# Side-chain replacements in a minibinder against a Shinella Hpt domain-containing protein

The target is an Hpt domain-containing protein from Shinella sp.

Target sequence: MDMNEIKEIFFQECEEQLAELESGLLKLNDGDRDPETVNAVFRAVHSIKGGAGAFGLDDLVSFAHVFETTLDCVRSNKLEPTQDVLKVMLKSADVLADLTNAARDGGSVDEARSRTLIRELEALAHGEVPAAAEAPAPKPAAAAPKAAAPAPVAVEKPPVNDEGFQP

Starting binder sequence: EEELRRELEILEEIIEDLEERIEEMEEEIEETEEEIRRMPDDGEPAEALREKLRREERRLILLQIELRYHQEEYREIERELQ

Co-folded model of the target and the binder:
Amino acid sequence: MDMNEIKEIFFQECEEQLAELESGLLKLNDGDRDPETVNAVFRAVHSIKGGAGAFGLDDLVSFAHVFETTLDCVRSNKLEPTQDVLKVMLKSADVLADLTNAARDGGSVDEARSRTLIRELEALAHGEVPAAAEAPAPKPAAAAPKAAAPAPVAVEKPPVNDEGFQP
Amino acid sequence: EEELRRELEILEEIIEDLEERIEEMEEEIEETEEEIRRMPDDGEPAEALREKLRREERRLILLQIELRYHQEEYREIERELQ
Repeated sequence: MDMNEIKEIFFQECEEQLAELESGLLKLNDGDRDPETVNAVFRAVHSIKGGAGAFGLDDLVSFAHVFETTLDCVRSNKLEPTQDVLKVMLKSADVLADLTNAARDGGSVDEARSRTLIRELEALAHGEVPAAAEAPAPKPAAAAPKAAAPAPVAVEKPPVNDEGFQP
Repeated sequence: EEELRRELEILEEIIEDLEERIEEMEEEIEETEEEIRRMPDDGEPAEALREKLRREERRLILLQIELRYHQEEYREIERELQ
């Protein structure tokens, strides 16, 4: 009864589950409509969640739970797996992998990215539009001031293909 | 409320799947144990079977731990619906 060996087996199985997750999402992205494909993706995520919970990996559990809930919406035909939805899910698979590796090695992850994807996943699961229309910002002369300070916003257009779709 | 009931349905499916996988693993362990018992005293390839058995036993423990976690989650949600 060596719990360190059991935890190592959990992480080894996570590698297989993450591969199944990515493979299934790519099949859906290619147009696969077999409900078994969605079920396999769902099973991969809940297996990671269960082991993570047993070992007290709270960040991993929290992310996996939100991901699992959104996948259940796809499974139950409440959420159409469009390419935009699947892009969010593929990015979420990357974050799940990062959280798993950080838990294994004692590192940290990009919490802002993780939080953003949690919000996107929750919005998809509830059919909500992100950010309800707030009161419109007044912008009559906002373009007139030459204070370029608002311009140095980080560029947000990374290429999607950098996600590493390699099997 | 409706979300909690959906979560219970999901957990029931997960628990049932884990119970099936545990049963399958128990059968694999029995087969491996019987195979080891049938080896001759001088069967030095039996070390590979003993290693397989150790891996199977650790996987069984992991599955049992996962089952316990999900069963406890189920009970917590049941209490919230009371």

All structures and binding effects described here are computed predictions, not measurements.

## R58A+I65M

In binder helix 2, Arg58 lies against target Glu5, Ile6 and Ile9, forming a salt bridge with Glu5, while Ile65 touches target Ala54. Should R58A+I65M be adopted, the target is predicted to be held more tightly. Ala58 touches target Met1, and Met65 reaches target Met3, Ala54 and Phe55. The flexible methionine may cover this hydrophobic patch well enough to offset the lost salt bridge, although neither replacement is tested alone. This mutant becomes the parent sequence.

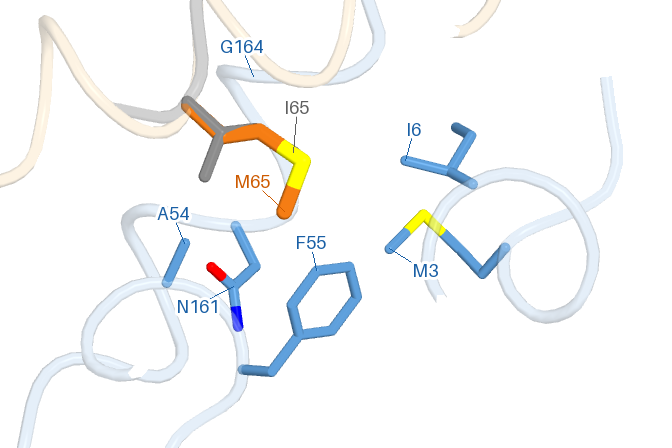
I65M, with the old binder overlaid on the new pose, shows the old side chain in gray, the new one in orange and target residues, including Met3, Ala54 and Phe55, in blue. Throughout, dashed lines are the polar contacts of just the one model drawn; the text counts only contacts that most of the models share.

## L62F+Y69W

Binder Leu62 rests on target Ile9 and Phe10, and binder Tyr69, two turns along helix 2, covers target Lys49, Gly50 and Gly53. The binder bearing L62F+Y69W is predicted to engage the target far less tightly than the parent sequence does. No reliable bound arrangement emerges. Both side chains grow, so crowding is a possible cause. The parent sequence is kept.

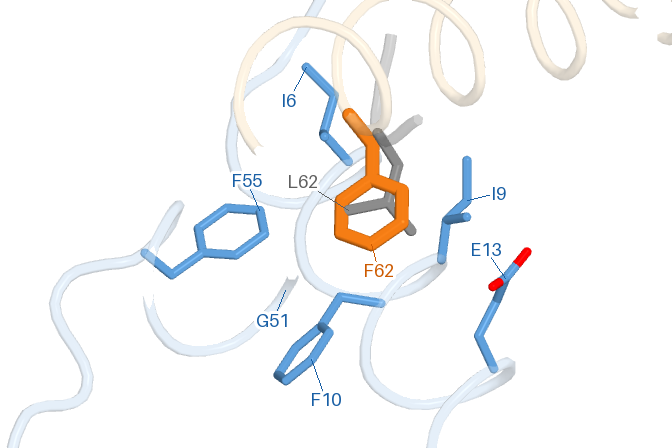
L62F is shown with target Ile6, Ile9, Phe10 and Phe55.

## E7K+A58I

Glu7 in binder helix 1 has no persistent target contact, and binder Ala58 touches target Met1. In the E7K+A58I mutant, predicted recognition of the target is much poorer than in the parent sequence. The binder cannot be placed with confidence, so contacts cannot show whether the charge reversal or the branched isoleucine is responsible. Neither is retained.

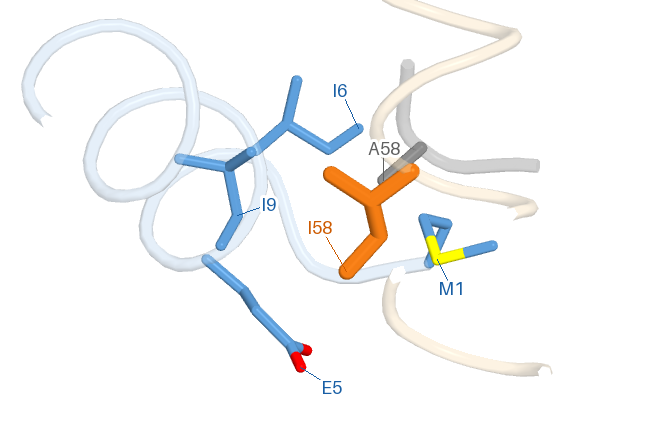
A58I is shown with target Met1, Glu5, Ile6 and Ile9.

## I10L+L62F

Ile10 in binder helix 1 contacts target Phe42 and Asp72, while binder Leu62 sits on target Ile9 and Phe10. For predicted binding, I10L+L62F is strongly detrimental. Phe62 spreads onto target Glu13, Gly51 and Phe55, but Leu10 loses Asp72. Binder Ile14 also leaves target Phe42, and binder Tyr69 leaves target Lys49. Both mutants containing Phe62 fare badly, suggesting that its ring displaces the binder, and the parent sequence stands.

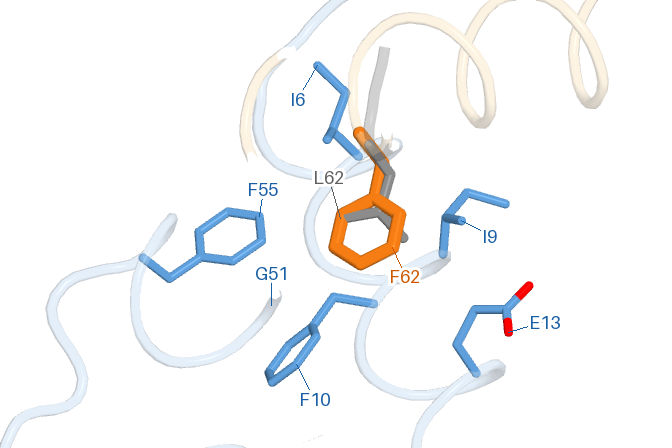
L62F is shown with target Ile9, Phe10, Glu13, Gly51 and Phe55.

## D17I+R68N

Asp17 in binder helix 1 grazes target Arg43, and Arg68 in helix 2 has no lasting target partner. The modelled binding of D17I+R68N is about on par with that of the parent sequence. Ile17 remains at the fringe of Arg43, and Asn68 finds no partner. Both positions probably lie too far out to matter much, and the replacements are dropped.

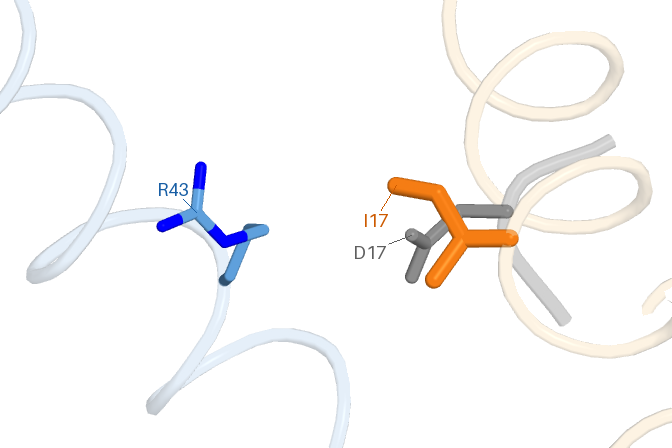
D17I is shown beside target Arg43.

## M65F+E76F

Binder Met65 covers target Met3, Ala54 and Phe55, whereas Glu76, further along helix 2, makes no consistent contact. M65F+E76F leaves the design a weaker binder in the prediction. Phe65 keeps the same partners, and Phe76 only brushes target Lys157 and Pro158. Binder Leu62 gains target Ile6 and Phe55, while binder His70 loses target Gly50. The rigid ring at 65 may shift the helix unfavorably, and the parent sequence is unchanged.

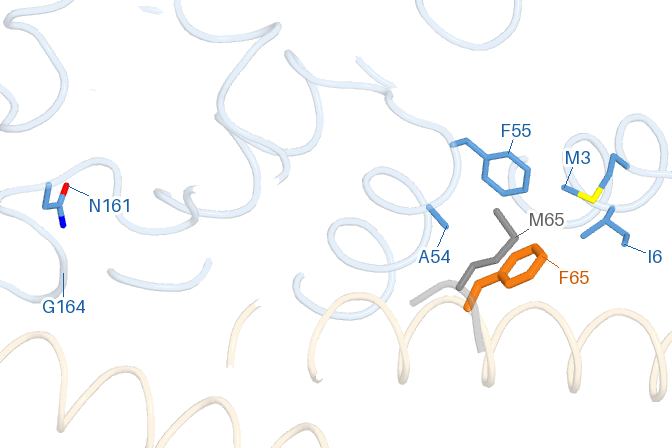
M65F is shown with target Met3, Ile6, Ala54 and Phe55.

## I14N+E66Y

Ile14 in binder helix 1 lies on target Phe42 and His46, and Glu66 in helix 2 meets target Gly50. Should I14N+E66Y be adopted, the target is expected to be held far more weakly. Asn14 hydrogen-bonds to His46 but gives up Phe42, and Tyr66 contacts target Phe10, Gly50 and Gly51. Binder Tyr69 and His70 lose target Lys49 and Gly50, respectively. Lost hydrophobic cover at 14 or excess bulk at 66 could explain the result. Neither replacement is kept.

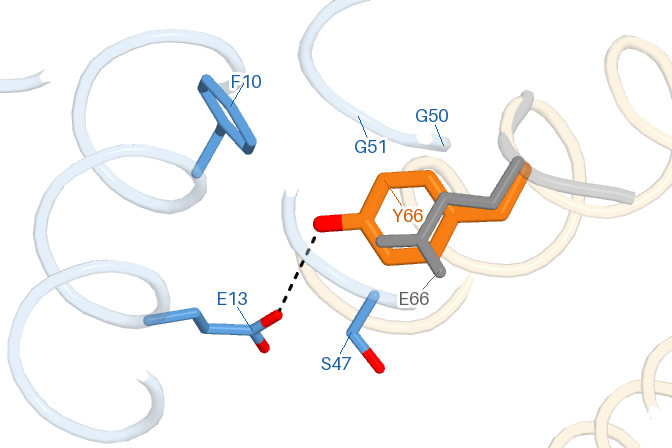
E66Y is shown with target Phe10, Ser47, Gly50 and Gly51.

## E57L+L62K

In binder helix 2, Glu57 skims target Met1, and Leu62 contacts target Ile9 and Phe10. The binder bearing E57L+L62K is predicted to engage the target much less tightly than the parent sequence does. No dependable complex is obtained. Lys62 is the likelier cause, since burying a charge among nonpolar side chains is costly. The mutant is set aside.

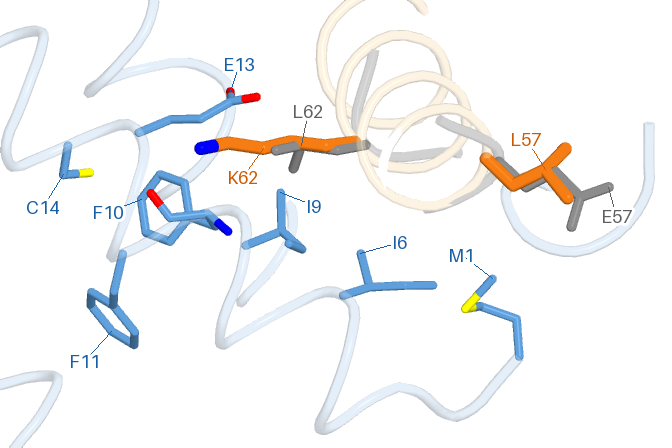
L62K and E57L, overlaid on the earlier design's pose, are shown with target Met1, Ile6, Ile9 and Phe10.

## I14M+E66M

Binder Ile14 contacts target Phe42 and His46, and binder Glu66 sits against target Gly50. In the I14M+E66M mutant, predicted recognition of the target is improved over the parent sequence. Met14 lies along target Arg43 and His46, while Met66 extends across target Ser47, Gly50 and Gly51. Glycines leave the helix backbone exposed, and a slim, uncharged chain plausibly fits there better than a carboxylate. The two replacements share the credit and enter the parent sequence.

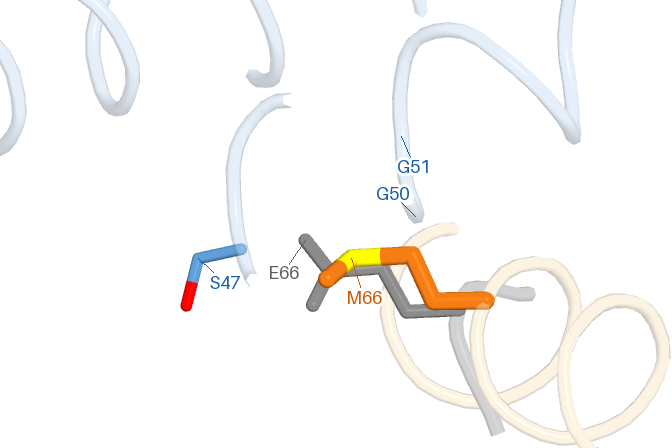
E66M is shown with target Ser47, Gly50 and Gly51.

## M65F+Y69L

Binder Met65 contacts target Met3, Ala54 and Phe55, and binder Tyr69 now rests on target Gly53. For modelled binding, M65F+Y69L is highly detrimental. The prediction yields no trustworthy placement of the binder. Phe65 again accompanies a loss, and leucine at 69 may lack the flat face that suits a glycine surface. The parent sequence is retained.

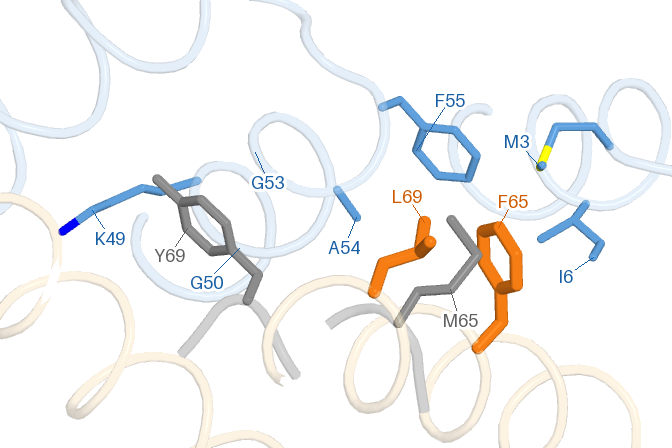
M65F and Y69L are shown with target Met3, Gly50, Gly53, Ala54 and Phe55.

## D17N+R21N

In binder helix 1, Asp17 lightly contacts target Arg43, and Arg21 just reaches target Glu13 and Ser47. The predicted binding of D17N+R21N roughly matches that of the parent sequence. Neither asparagine holds a target contact, suggesting that these peripheral charges contribute little. The replacements are not carried forward.

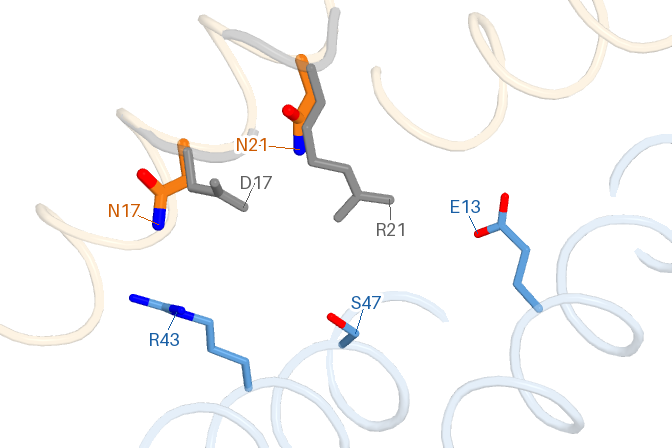
R21N and D17N are shown with target Glu13, Arg43 and Ser47.

## M65S+E73L

Binder Met65 spans target Met3, Ala54 and Phe55, and Glu73 in helix 2 forms a salt bridge with target Lys49. M65S+E73L leaves the design a weaker predicted binder. Ser65 scarcely reaches Ala54, and Leu73 only grazes Lys49. Hydrophobic cover and a charge pair disappear together, so either may account for the decline. The parent sequence stays.

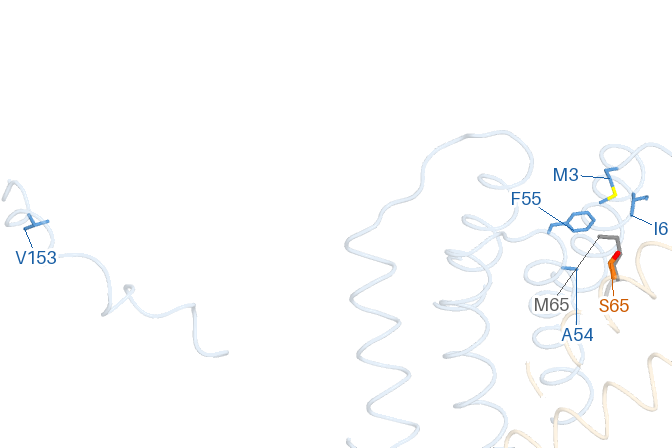
M65S is shown with target Met3, Ile6, Ala54 and Phe55.

## E13Y+M66L

Glu13 in binder helix 1 forms a salt bridge with target Arg75, and binder Met66 covers target Ser47, Gly50 and Gly51. Should E13Y+M66L be adopted, the target is predicted to be held much more weakly. Tyr13 contacts target Arg43 instead, and Leu66 hardly meets the glycines. Binder Ile10 loses target Asp72, and binder His70 loses its hydrogen bond to target His46. The missing salt bridge and leucine's shorter reach may loosen both helices. The mutant is discarded.

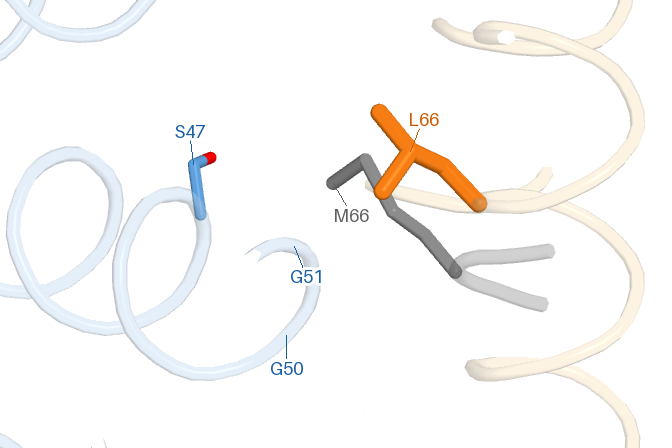
M66L is shown with target Ser47, Gly50 and Gly51.

## M65L+H70E

Binder Met65 touches target Met3, Ala54 and Phe55, while His70 in helix 2 lies against target His46 and hydrogen-bonds to it. The binder bearing M65L+H70E is predicted to engage the target more tightly than the parent sequence does. Leu65 keeps only Met3, Glu70 preserves both interactions with His46, and binder Tyr69 gains target Ala54. The contacts alone do not explain the gain, though a carboxylate may accept the hydrogen bond more strongly. This mutant becomes the parent sequence.

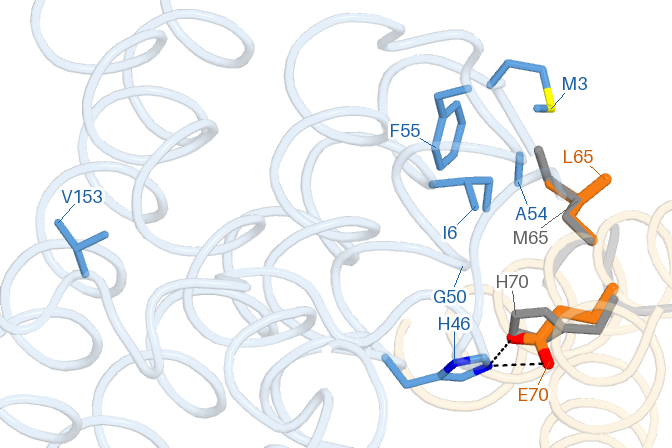
M65L and H70E are shown with target Met3, His46, Ala54 and Phe55.

## E3N+E70H

Glu3, near the start of binder helix 1, brushes target Pro167, and binder Glu70 hydrogen-bonds to target His46. In the E3N+E70H mutant, predicted recognition of the target is poorer than in the parent sequence. Asn3 has no stable partner, His70 keeps the hydrogen bond, and binder Tyr69 loses target Ala54. Since position 3 is marginal, the result suggests that glutamate is the better partner for His46. The parent sequence is kept.

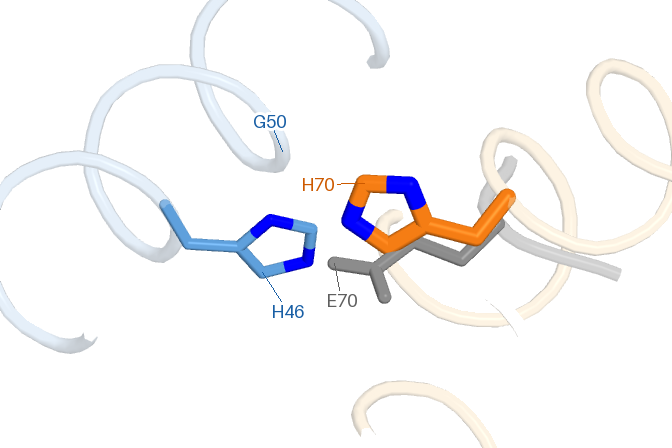
E70H is shown with target His46 and Gly50.

## E3A+E57Q

Binder Glu3 and Glu57 make only glancing contacts, with target Pro167 and Met1, respectively. For predicted binding, E3A+E57Q is essentially neutral. Ala3 loses its contact, and Gln57 still skims Met1. Glu3 thus appears dispensable, which supports attributing the preceding loss to E70H. Neither replacement is adopted.

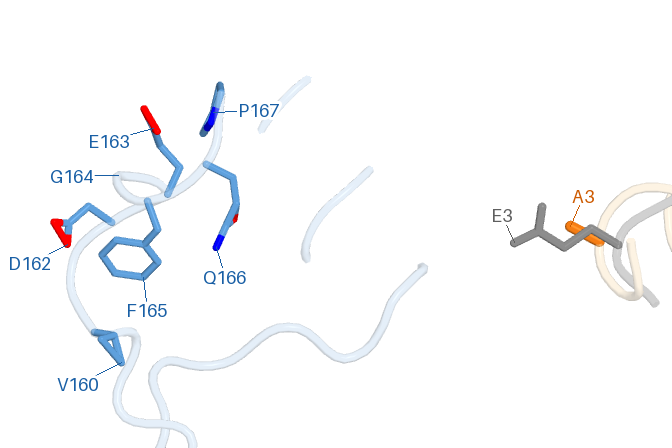
E3A is shown with the target's terminal residues, including Phe165, Gln166 and Pro167.

## L65M+Y69W

Binder Leu65 touches target Met3, and binder Tyr69 lies over target Gly50, Gly53 and Ala54. The computed binding of L65M+Y69W is about level with that of the parent sequence. Met65 regains target Ala54 and Phe55. Trp69 adds target Lys49 and Val61 and a hydrogen bond to the Gly53 backbone, yet the wider interface brings no clear benefit. Tryptophan appears tolerable here, pointing to Phe62 as the main liability in L62F+Y69W. The parent sequence stands.

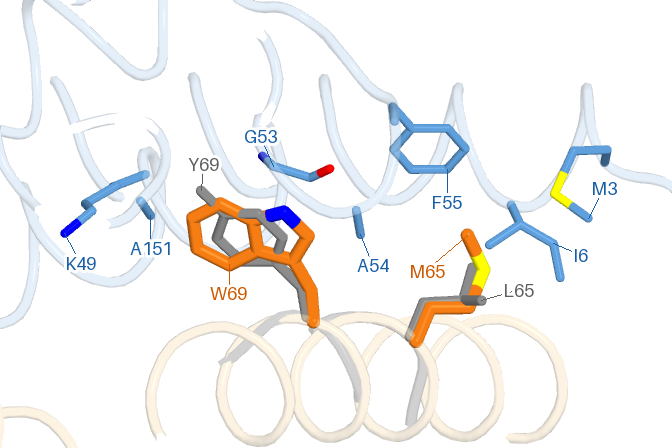
Y69W and L65M, with the old binder overlaid on the new pose, are shown with target Met3, Lys49, Gly53, Ala54 and Phe55.

## The best design and what the target favors

The best design carries I14M+R58A+I65L+E66M+H70E relative to the start. It is predicted to bind far better than the starting design, and its interface is modelled with confidence.

Final binder sequence: EEELRRELEILEEMIEDLEERIEEMEEEIEETEEEIRRMPDDGEPAEALREKLRREEARLILLQLMLRYEQEEYREIERELQ

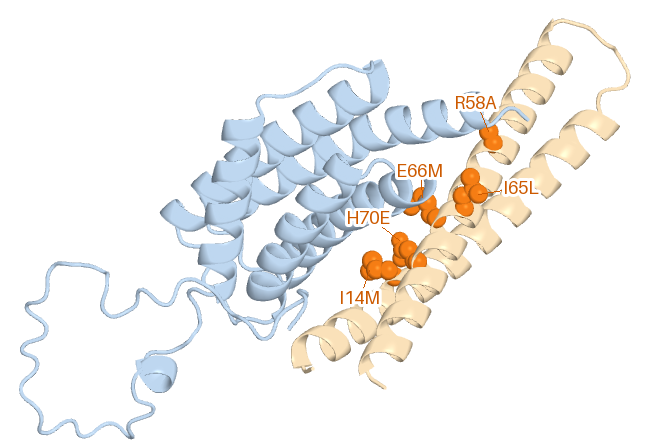
The final complex shows the target in pale blue, the binder in pale orange and side chains that differ from the start as orange spheres.

The predictions favor an aliphatic core on binder helix 2. Leu62 fits among target Ile6, Ile9, Phe10 and Phe55, supported by binder Ala58 and Ile61 near target Met1. Position 65 suits leucine or methionine against target Met3. The target's glycine-rich surface suits a slender methionine at 66, over Ser47, Gly50 and Gly51, and an aromatic ring at 69, over Gly50, Gly53 and Ala54. On helix 1, Ile10 and Met14 cover target Phe42, with Met14 also reaching Arg43 and His46.

Around this core, the predictions favor glutamate at binder position 70 for target His46. The final model also has salt bridges from binder Arg6, Glu13, Arg54, Arg59 and Glu73 to target Asp72, Arg75, Glu5, Glu13 and Lys49, respectively. Binder positions 3, 17, 21, 57 and 68 appear to offer little.

The replacements that look most worth avoiding are phenylalanine or lysine at 62, phenylalanine or serine at 65, tyrosine or leucine at 66, leucine at 69, asparagine at 14, and removal of the glutamates at 13, 70 or 73. Each is tested alongside another change, so individual blame remains an inference. Overall, the predictions reward side chains matched in shape and charge to this surface more than they reward added bulk.